The starting design was an antibody Fv modelled against a DUF433 domain-containing protein from Planctomycetota. Residues are numbered sequentially along each chain, and binder positions are marked heavy or light.

Target: MTAAIIDRGRGPEIAGTRITVFDVLDYVQAGWDDKGIAVVLSLGTDQVRAAREYIENHPAEIQAGFQRIKERIGRGNPPEVQAKLAAARAKLRARLERARQNGGQGNGNAEHPG

Starting design: VH: QVQLVQSGAELKKPGSSVKVSCKASGYPSTFYNYNWVKQAPGQGLEWIGRIQQLIGETHYNQDFKDKATLTVDKSTNTAYMELSSLRSEDTAVYYCARLYNSSLKDWGQGTLVTVSS VL: DIQMTQSPSTLSASVGDRVTITCKASENDFFSVSWYQQKPGKAPKLLIYGDDDLHTGVPSRFSGSGSGTDFTLTISSLQPDDFATYYCGQYLGETLTFGQGTKVEVK

Predicted complex (target, then binder):
């Protein structure tokens, strides 16, 4: 079964998770690819792709929903989003550092991110 | 469908400044991540920096941090790049492009800036 | 602070040839590589994103491959429309870096 987007009253979310399309949106806006988003949100790439496609196909809904969330609960304001992106980037960097320490002795033409 | 339309060619004297615009049209979105790219005559592509419209986040290539200033006007969906203290080495075509899914998906037509005494 | 090194700088080829362009990153990163085509006087166009995904409208003779630090763009059977300059690029989550370009020209 391909990943699905459903709505259980908190807006569109990835089926089988508590992760909304708006959680994914912060990374989409920052220009991240599906692989990076999948790692930081603990999702499959098919799930990230489904969320991205939903955003692309429902731009007015997503813009309105994001604005309502921002206004009511402060989610997505610039300092919070910047801190979230910085923490996510640090998590990816830490994974690369562990891979180099564990596998950097192999050969000079490959690193194993992970 | 995204289109990025840039302002026209500029002829400038050394020491002056120039402001290039990049208007998003056809599908306006507050989610755009605008990037600026320099291509000097006969040379390759050099990334200048980016600005995210919604949250105002900017990042610069260190080589351009004292040369370029990026801004966005949310009300018109227009990104701007200002180049200061122009020198002959700043003569180039400057592109704006939209970063999406870790790639520059949509490109403006380019703006030729010529710096000549 | 990743450098992207393309090879070769210039490549002479004939229609029908298999063309291979390589791009090497100075260090490994999680983010994927993209490939761009540029013709004289025109803006670059996206060809490949996500290392190996074709952008909409790009002919299937173009393919991307690679991982880690080594990436390849392949044109399986070069067509007249494919004589152009090709760039790799990598977005690093904050900044973006291009390779220096590969000009594919008629032999």
């Amino acid at each position: 079964m391909t990943a699905a987007i459903i709505d259980r009253g908190r807006g569109p979310e990835i089926a089988g998770t508590r992760i909304t399309v708006f959680d994914v949106l912060d990374y989409v806006q920052a220009g991240w690819d599906d692989k990076g988003i999948a790692v930081v949100l603990s999702l499959g790439t098919d799930q990230v792709r489904a969320a991205r496609e939903y955003i692309e196909n429902h731009p007015a809904e997503i813009q309105a929903g994001f604005q309502r969330i921002k206004e009511r609960i402060g989610r997505g304001n610039p300092p919070e989003v910047q801190a979230k992106l910085a923490a996510a980037r640090a998590k990816l960097r830490a994974r690369l550092e562990r891979a180099r320490q564990n596998g950097g002795q192999g050969n000079g033409n490959a690193e194993h991110p992970g | 469908q995204v289109q990025l339309v840039q302002s026209g060619a500029e002829l400038k004297k050394p020491g002056s400044s120039v402001k290039v615009s990049c208007k998003a049209s056809g599908y306006p979105s507050t989610f755009y991540n605008y990037n600026w790219v320099k291509q000097a005559p006969g040379q390759g592509l050099e990334w200048i920096g980016r600005i995210q419209q919604l949250i105002g986040e900017t990042h610069y290539n260190q080589d351009f941090k004292d040369k370029a200033t990026l801004t966005v006007d949310k009300s018109t969906n227009t990104a701007y790049m200002e180049l200061s203290s122009l020198r002959s080495e700043d003569t180039a075509v400057y592109y704006c492009a939209r970063l999406y899914n870790s790639s520059l998906k949509d490109w403006g037509q380019g703006t030729l800036v010529t710096v000549s005494s | 602070d990743i450098q992207m090194t393309q090879s070769p700088s210039t490549l002479s080829a004939s229609v029908g040839d298999r063309v291979t362009i390589t791009c090497k990153a100075s260090e490994n990163d999680f983010f994927s590589v993209s490939w761009y085509q540029q013709k004289p006087g025109k803006a670059p166009k996206l060809l490949i994103y996500g290392d190996d995904d074709l952008h909409t409208g790009v002919p299937s003779r173009f393919s991307g491959s690679g991982s880690g630090t080594d990436f390849t763009l392949t044109i399986s059977s070069l067509q007249p429309d494919d004589f152009a300059t090709y760039y790799c690029g990598q977005y690093l989550g904050e900044t973006l870096t291009f390779g220096q370009g590969t000009k594919v020209e008629v032999k």

Heavy CDR3 and light CDR1 met over the target's G31–W32–D33 loop. On one side, heavy F31 lay against target L25, Q29, I62 and Q63; on the other, light F30 and F31 reached the helix carrying L92. Every structure and binding effect here is a computed estimate, and none was measured.

## Variant 1: edits across both chains

With heavy F31M and S102R and light S32W and Y91H, the predicted hold on the target was looser than the parent's. The binder adopted a different pose, with heavy M31 against target V28, R52, I55 and E56. Heavy R102 formed a salt bridge with target D33, but light W32 lost the serine's hydrogen bonds to that residue. Two large side chains replacing serines may have crowded the loop.

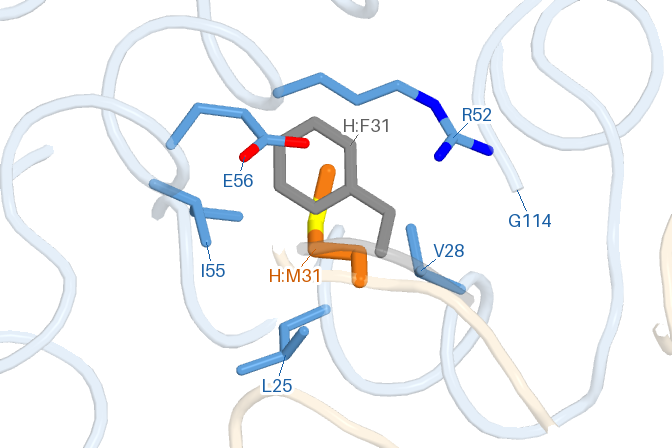
Heavy F31M near target L25, V28, R52, I55 and E56, with the old side chain gray, the new one orange and the target blue. In every panel, a dashed line is a polar contact in that particular model; some don't hold up in repeat predictions, and the text doesn't count them.

## Variant 2: the two CDR1 loops

Computationally, the variant carrying heavy P28N and light E27T bound better than the parent. Heavy N28 rested on target P59, where the proline had made no lasting contact, while heavy Y27 let go of it. Light T27 made no stable contact. Removing proline may have let the heavy loop resettle, though the edits were not tested separately. This became the parent.

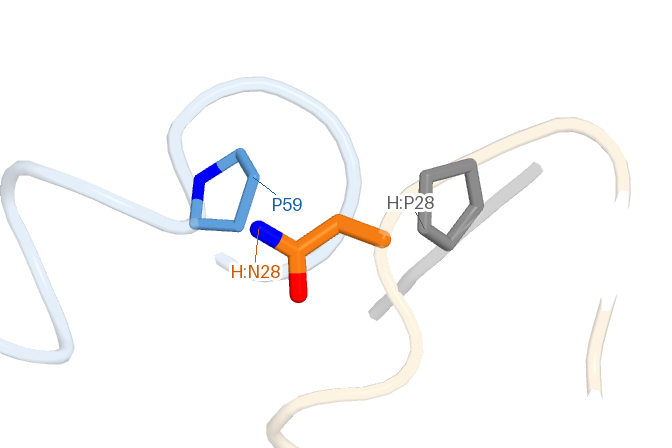
Heavy P28N beside target P59.

## Variant 3: a pair of tyrosines

Edited by light F30Y and F31Y, the binder was expected to bind about as strongly as the parent. Both rings gave up their packing on target L92, while the new light Y31 hydrogen-bonded to target D33. The polar gain may have offset the hydrophobic loss. The parent stayed.

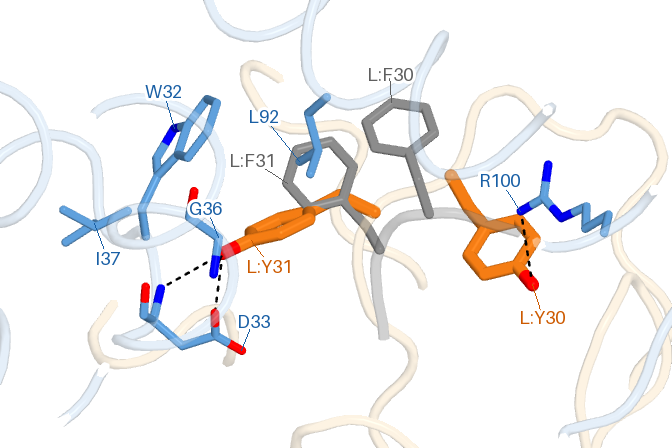
Light F30Y and F31Y near target W32, D33, L92 and R100.

## Variant 4: heavy CDR2 and CDR3

In the model, heavy I55P, R98K and S102A left the binder worse at binding. Heavy P55 kept target F66 but lost V81. Heavy A102 retained the backbone bond to target G31, but without a hydroxyl it lost the serine's bonds to the backbone of G31 and D33. Either loss could have mattered; heavy position 98 had no steady contact before or after.

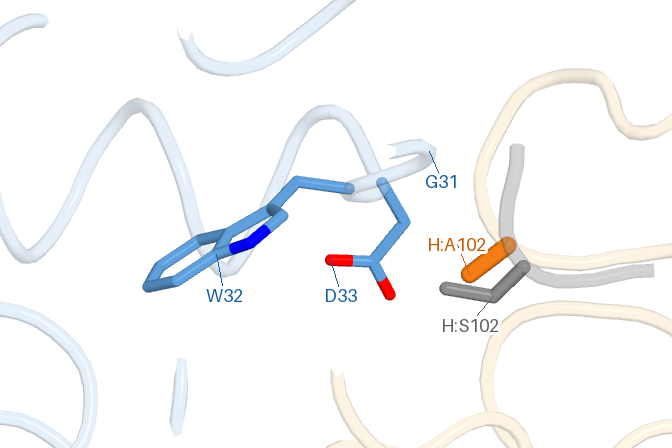
Heavy S102A against target G31, W32 and D33.

## Variant 5: four smaller side chains

Heavy Q52V and E57D with light F31L and Y91L gave a looser predicted grip than the parent's. Heavy V52 still met target Q29, and heavy D57 gained a hydrogen bond to Q82. However, light L31 lost the ring's packing on target W32, R89 and L92, and light L91 could not replace the tyrosine's bond to the A30 backbone. The light-chain losses seem the likelier cause.

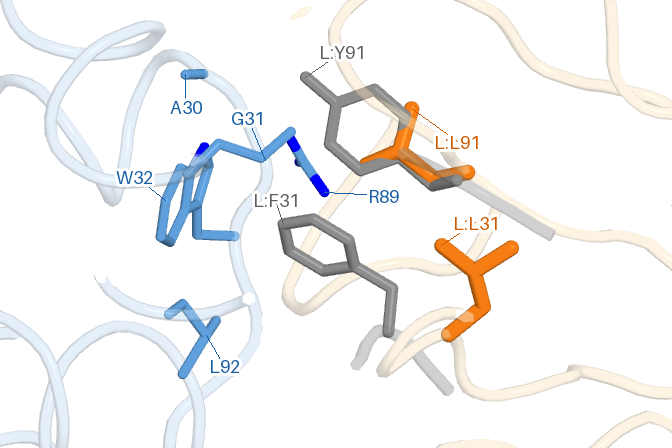
Light Y91L and F31L near target A30, G31, W32, R89 and L92.

## Variant 6: two arginines

The variant with heavy L54I, R98K and Y100R and light S32R was computed to bind far less well than the parent. The pose shifted, and the arginines formed salt bridges, heavy R100 with target E56 and light R32 with D33. Meanwhile heavy I54 lost target Q29 and Q63, and nearby heavy residues lost packing too. The new charge pairs apparently could not repay the poorer fit.

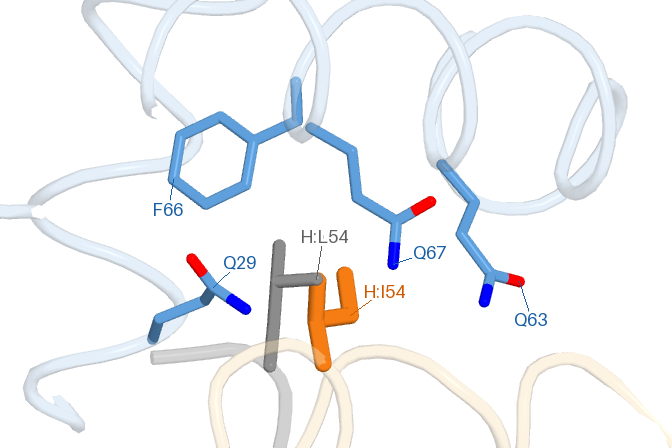
Heavy L54I near target Q29, Q63, F66 and Q67.

## Variant 7: an acid in light CDR3

Given heavy H59Y and light F31M and L92D, the binder was predicted to bind much as the parent did. Light D92 gained a salt bridge and a backbone hydrogen bond with target R89. Light M31 kept target W32 and L92 but lost R89, and heavy Y59 only grazed the surface. Gains and losses seemed to cancel, and the parent stayed.

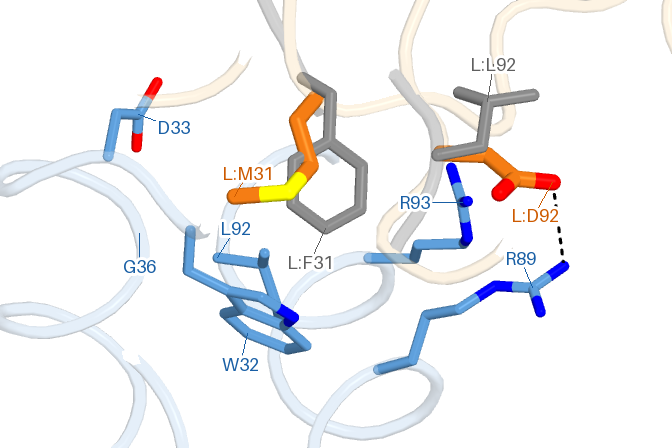
Light F31M and L92D near target W32, R89, L92 and R93.

## Variant 8: aspartate, valine and tyrosine

Heavy N28D and L54V with light F31Y appeared to weaken modelled binding. In a shifted pose, heavy D28 left target P59, heavy V54 fell short of Q63 and F66, and light Y31 kept only L92. Packing thinned at all three sites, so no single edit could be blamed.

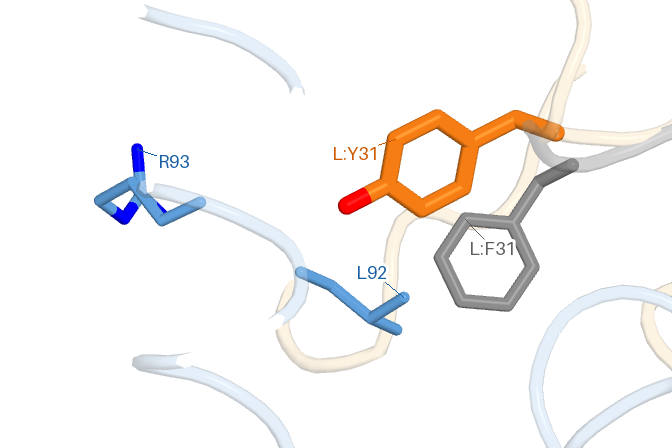
Light F31Y near target L92 and R93.

## Variant 9: heavy positions 31 and 99

With heavy F31N and L99F, the predicted hold was far looser than the parent's. The model could not place the binder reliably, so the new contacts were unknown. In the parent, heavy F31 covered a largely hydrophobic patch including target L25, I55, P59 and I62, a poor match for a small amide. Heavy L99 lay against target G31, where a ring may not have fitted.

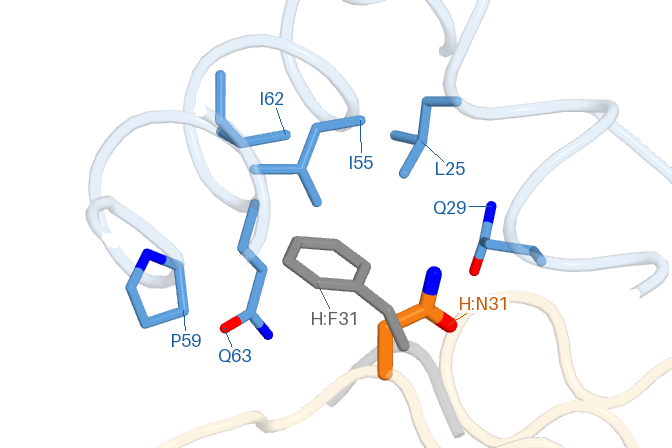
Heavy F31N overlaid on the parent's pose, near target L25, I55, P59 and I62.

## Variant 10: leucine at both positions 31

Computationally, heavy F31L and Y100R with light F31L and S32A bound far worse than the parent. The pose shifted, and heavy L31 touched target V28, I55 and E56 in place of the ring's broader patch. Heavy R100 sat near target R52, a likely repulsion where tyrosine had packed. Light L31 lost target L92, and light A32 lost the hydrogen bond to D33.

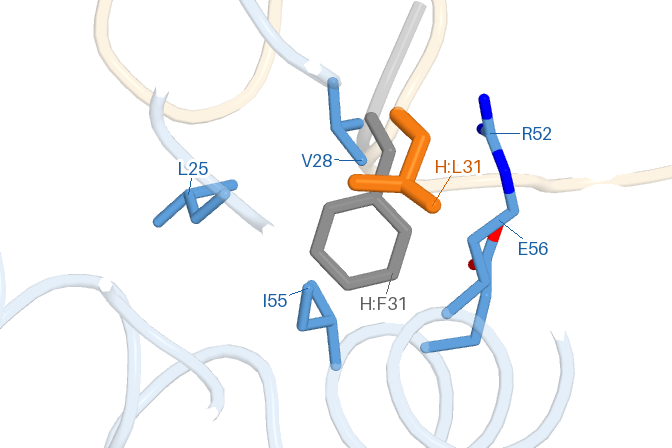
Heavy F31L near target L25, V28, R52, I55 and E56.

## Variant 11: isoleucine and serine

Edited by heavy L54I and light N28S, the binder was expected to bind less strongly. Light S28 gained a hydrogen bond to target R100, but heavy I54 lost Q29, and heavy N28 and F31 came off P59. Every variant with isoleucine or valine at heavy 54 fell behind, suggesting that branching near the backbone suited this site poorly, although other edits always came along.

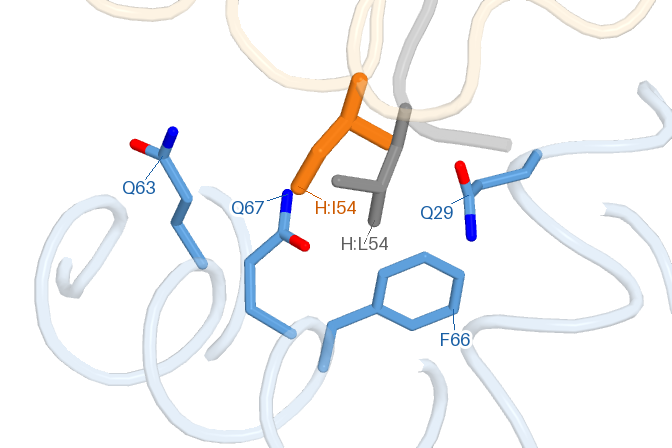
Heavy L54I among target Q29, Q63, F66 and Q67.

## Variant 12: both CDR3 loops and heavy CDR2

In the model, heavy Q52L and N101R with light L92S made the binder better at binding. Heavy R101 kept the packing on target D33 and formed a salt bridge with D34, where asparagine had bonded to the backbone. That pairing may have outweighed its closeness to the positive target R52. Light S92 gained a backbone hydrogen bond to target R89, and heavy L52 stayed on Q29. All three edits entered the new parent.

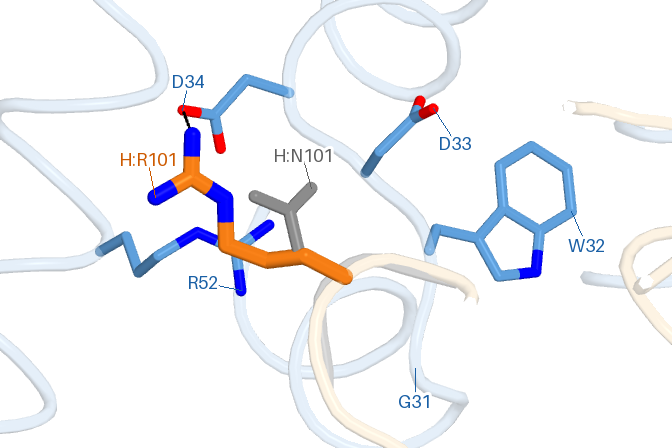
Heavy N101R near target D33, D34 and R52.

## Variant 13: histidine and lysine

Heavy E57H with light Y91K gave a far looser predicted hold than the parent's. Heavy H57 kept the hydrogen bond to target Q82 but lost P78. Light K91 lost the bond to the target A30 backbone, as did the unedited heavy N33. Lysine may have placed an unpartnered charge near the interface's center, though these modest contact changes did not fully explain so large a drop.

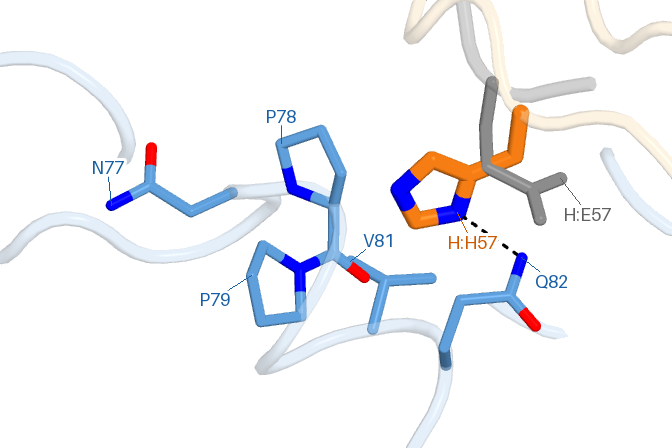
Heavy E57H near target P78, V81 and Q82.

## Variant 14: rings and chains

The variant carrying heavy F31Y and L52M and light F31L and G93F was computed to bind less well than the parent. Light F93 added packing on target W32, R89 and L92, and heavy M52 added A30. Against that, heavy Y31 lost target P59 and light L31 lost L92. The contacts alone did not explain why the losses prevailed.

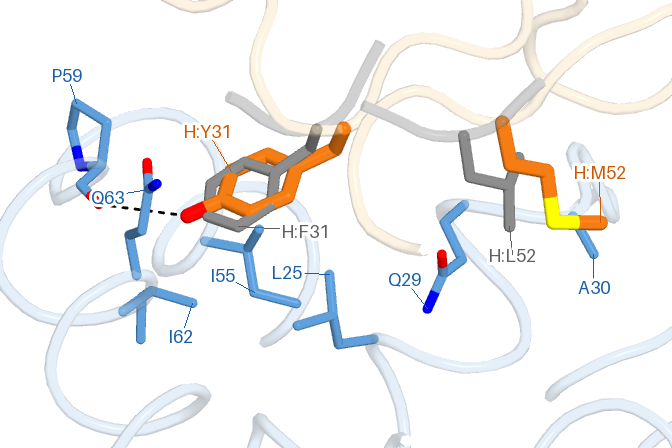
Heavy F31Y and L52M near target L25, Q29, A30, I55, P59 and I62.

## Variant 15: within heavy CDR3

With heavy L99I and S102Y, the binder was expected to bind far less strongly. It took a different pose: heavy I99 packed on target A30 instead of G31, and the backbone bond from heavy 102 made the same move. The serine's bond to the target D33 backbone disappeared. Tyrosine's bulk or isoleucine's branching may have pushed the loops out of register.

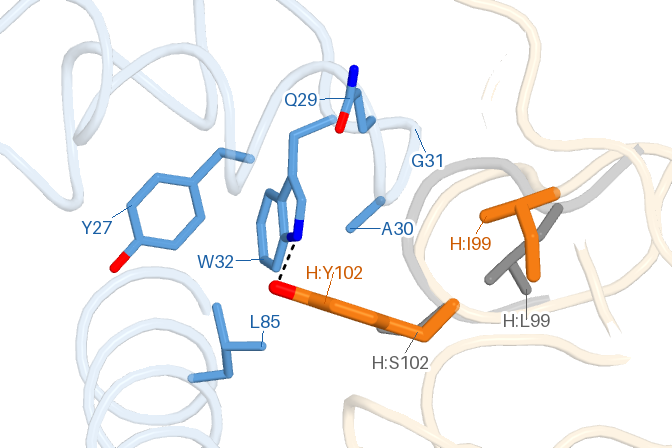
Heavy S102Y and L99I near target A30, G31 and W32.

## Variant 16: around the rim

Heavy T30Y, L52V and E57M with light N28Y appeared to improve modelled binding. In a shifted pose, heavy Y30 covered target P59, I62 and Q63 and hydrogen-bonded to the I55 backbone, where threonine had reached only Q63. Heavy M57 traded a hydrogen bond for packing along target P78, V81, Q82 and L85. Light Y28 settled on target L96 and R100, which asparagine had only brushed, and heavy V52 stayed on Q29. Broader coverage of exposed hydrophobic residues plausibly drove the gain, and all four edits were kept.

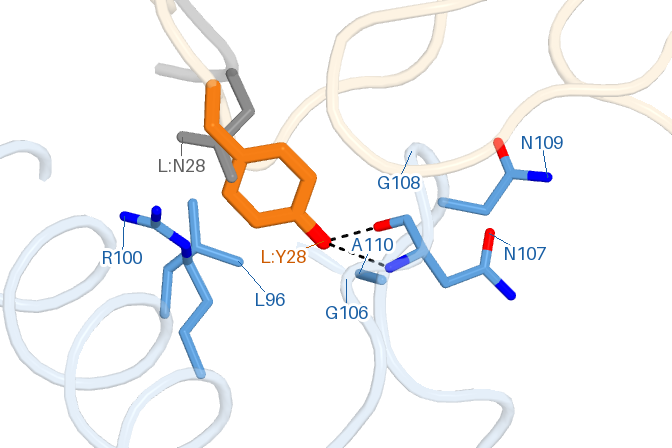
Light N28Y beside target L96 and R100.

## What the predictions favor

The best design was variant 16, which also carried the edits of variants 2 and 12. It was predicted to bind far better than the start, with a confidently modelled interface.

Final design: VH: QVQLVQSGAELKKPGSSVKVSCKASGYNSYFYNYNWVKQAPGQGLEWIGRIVQLIGMTHYNQDFKDKATLTVDKSTNTAYMELSSLRSEDTAVYYCARLYRSSLKDWGQGTLVTVSS VL: DIQMTQSPSTLSASVGDRVTITCKASTYDFFSVSWYQQKPGKAPKLLIYGDDDLHTGVPSRFSGSGSGTDFTLTISSLQPDDFATYYCGQYSGETLTFGQGTKVEVK

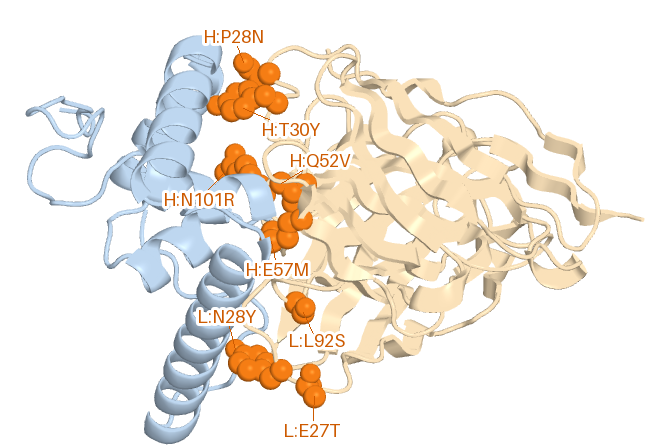
The final complex, with the target pale blue, the binder pale orange and the side chains changed from the start as orange spheres.

Since edits always came in groups, these preferences are inferences. At the center, the predictions favored close contact with the target's Q29–D33 stretch: leucine at heavy 99 against G31, a small hydroxyl at heavy 102, and heavy N33 and light Y91 bonding to exposed backbone. They also favored tyrosine at heavy 100, near target E56, and arginine at heavy 101, within reach of D34.

Around that center, they favored large hydrophobic or aromatic side chains. Heavy Y30 and F31 covered the target surface from V28 and I55 to Q63, with heavy N28 bonding to the E56 backbone. Heavy L54 and I55 met target F66, and heavy M57 lay along P78 to L85. Light Y28, F30 and F31 covered target W32, L92 and L96, though light 30 and 31 tolerated some change.

The predictions argued against replacing heavy F31, L54, L99 or S102, or light S32 or Y91, and against arginine at heavy 100 or leucine at light 31. They gave little support to adding salt bridges at the expense of packing or backbone hydrogen bonds.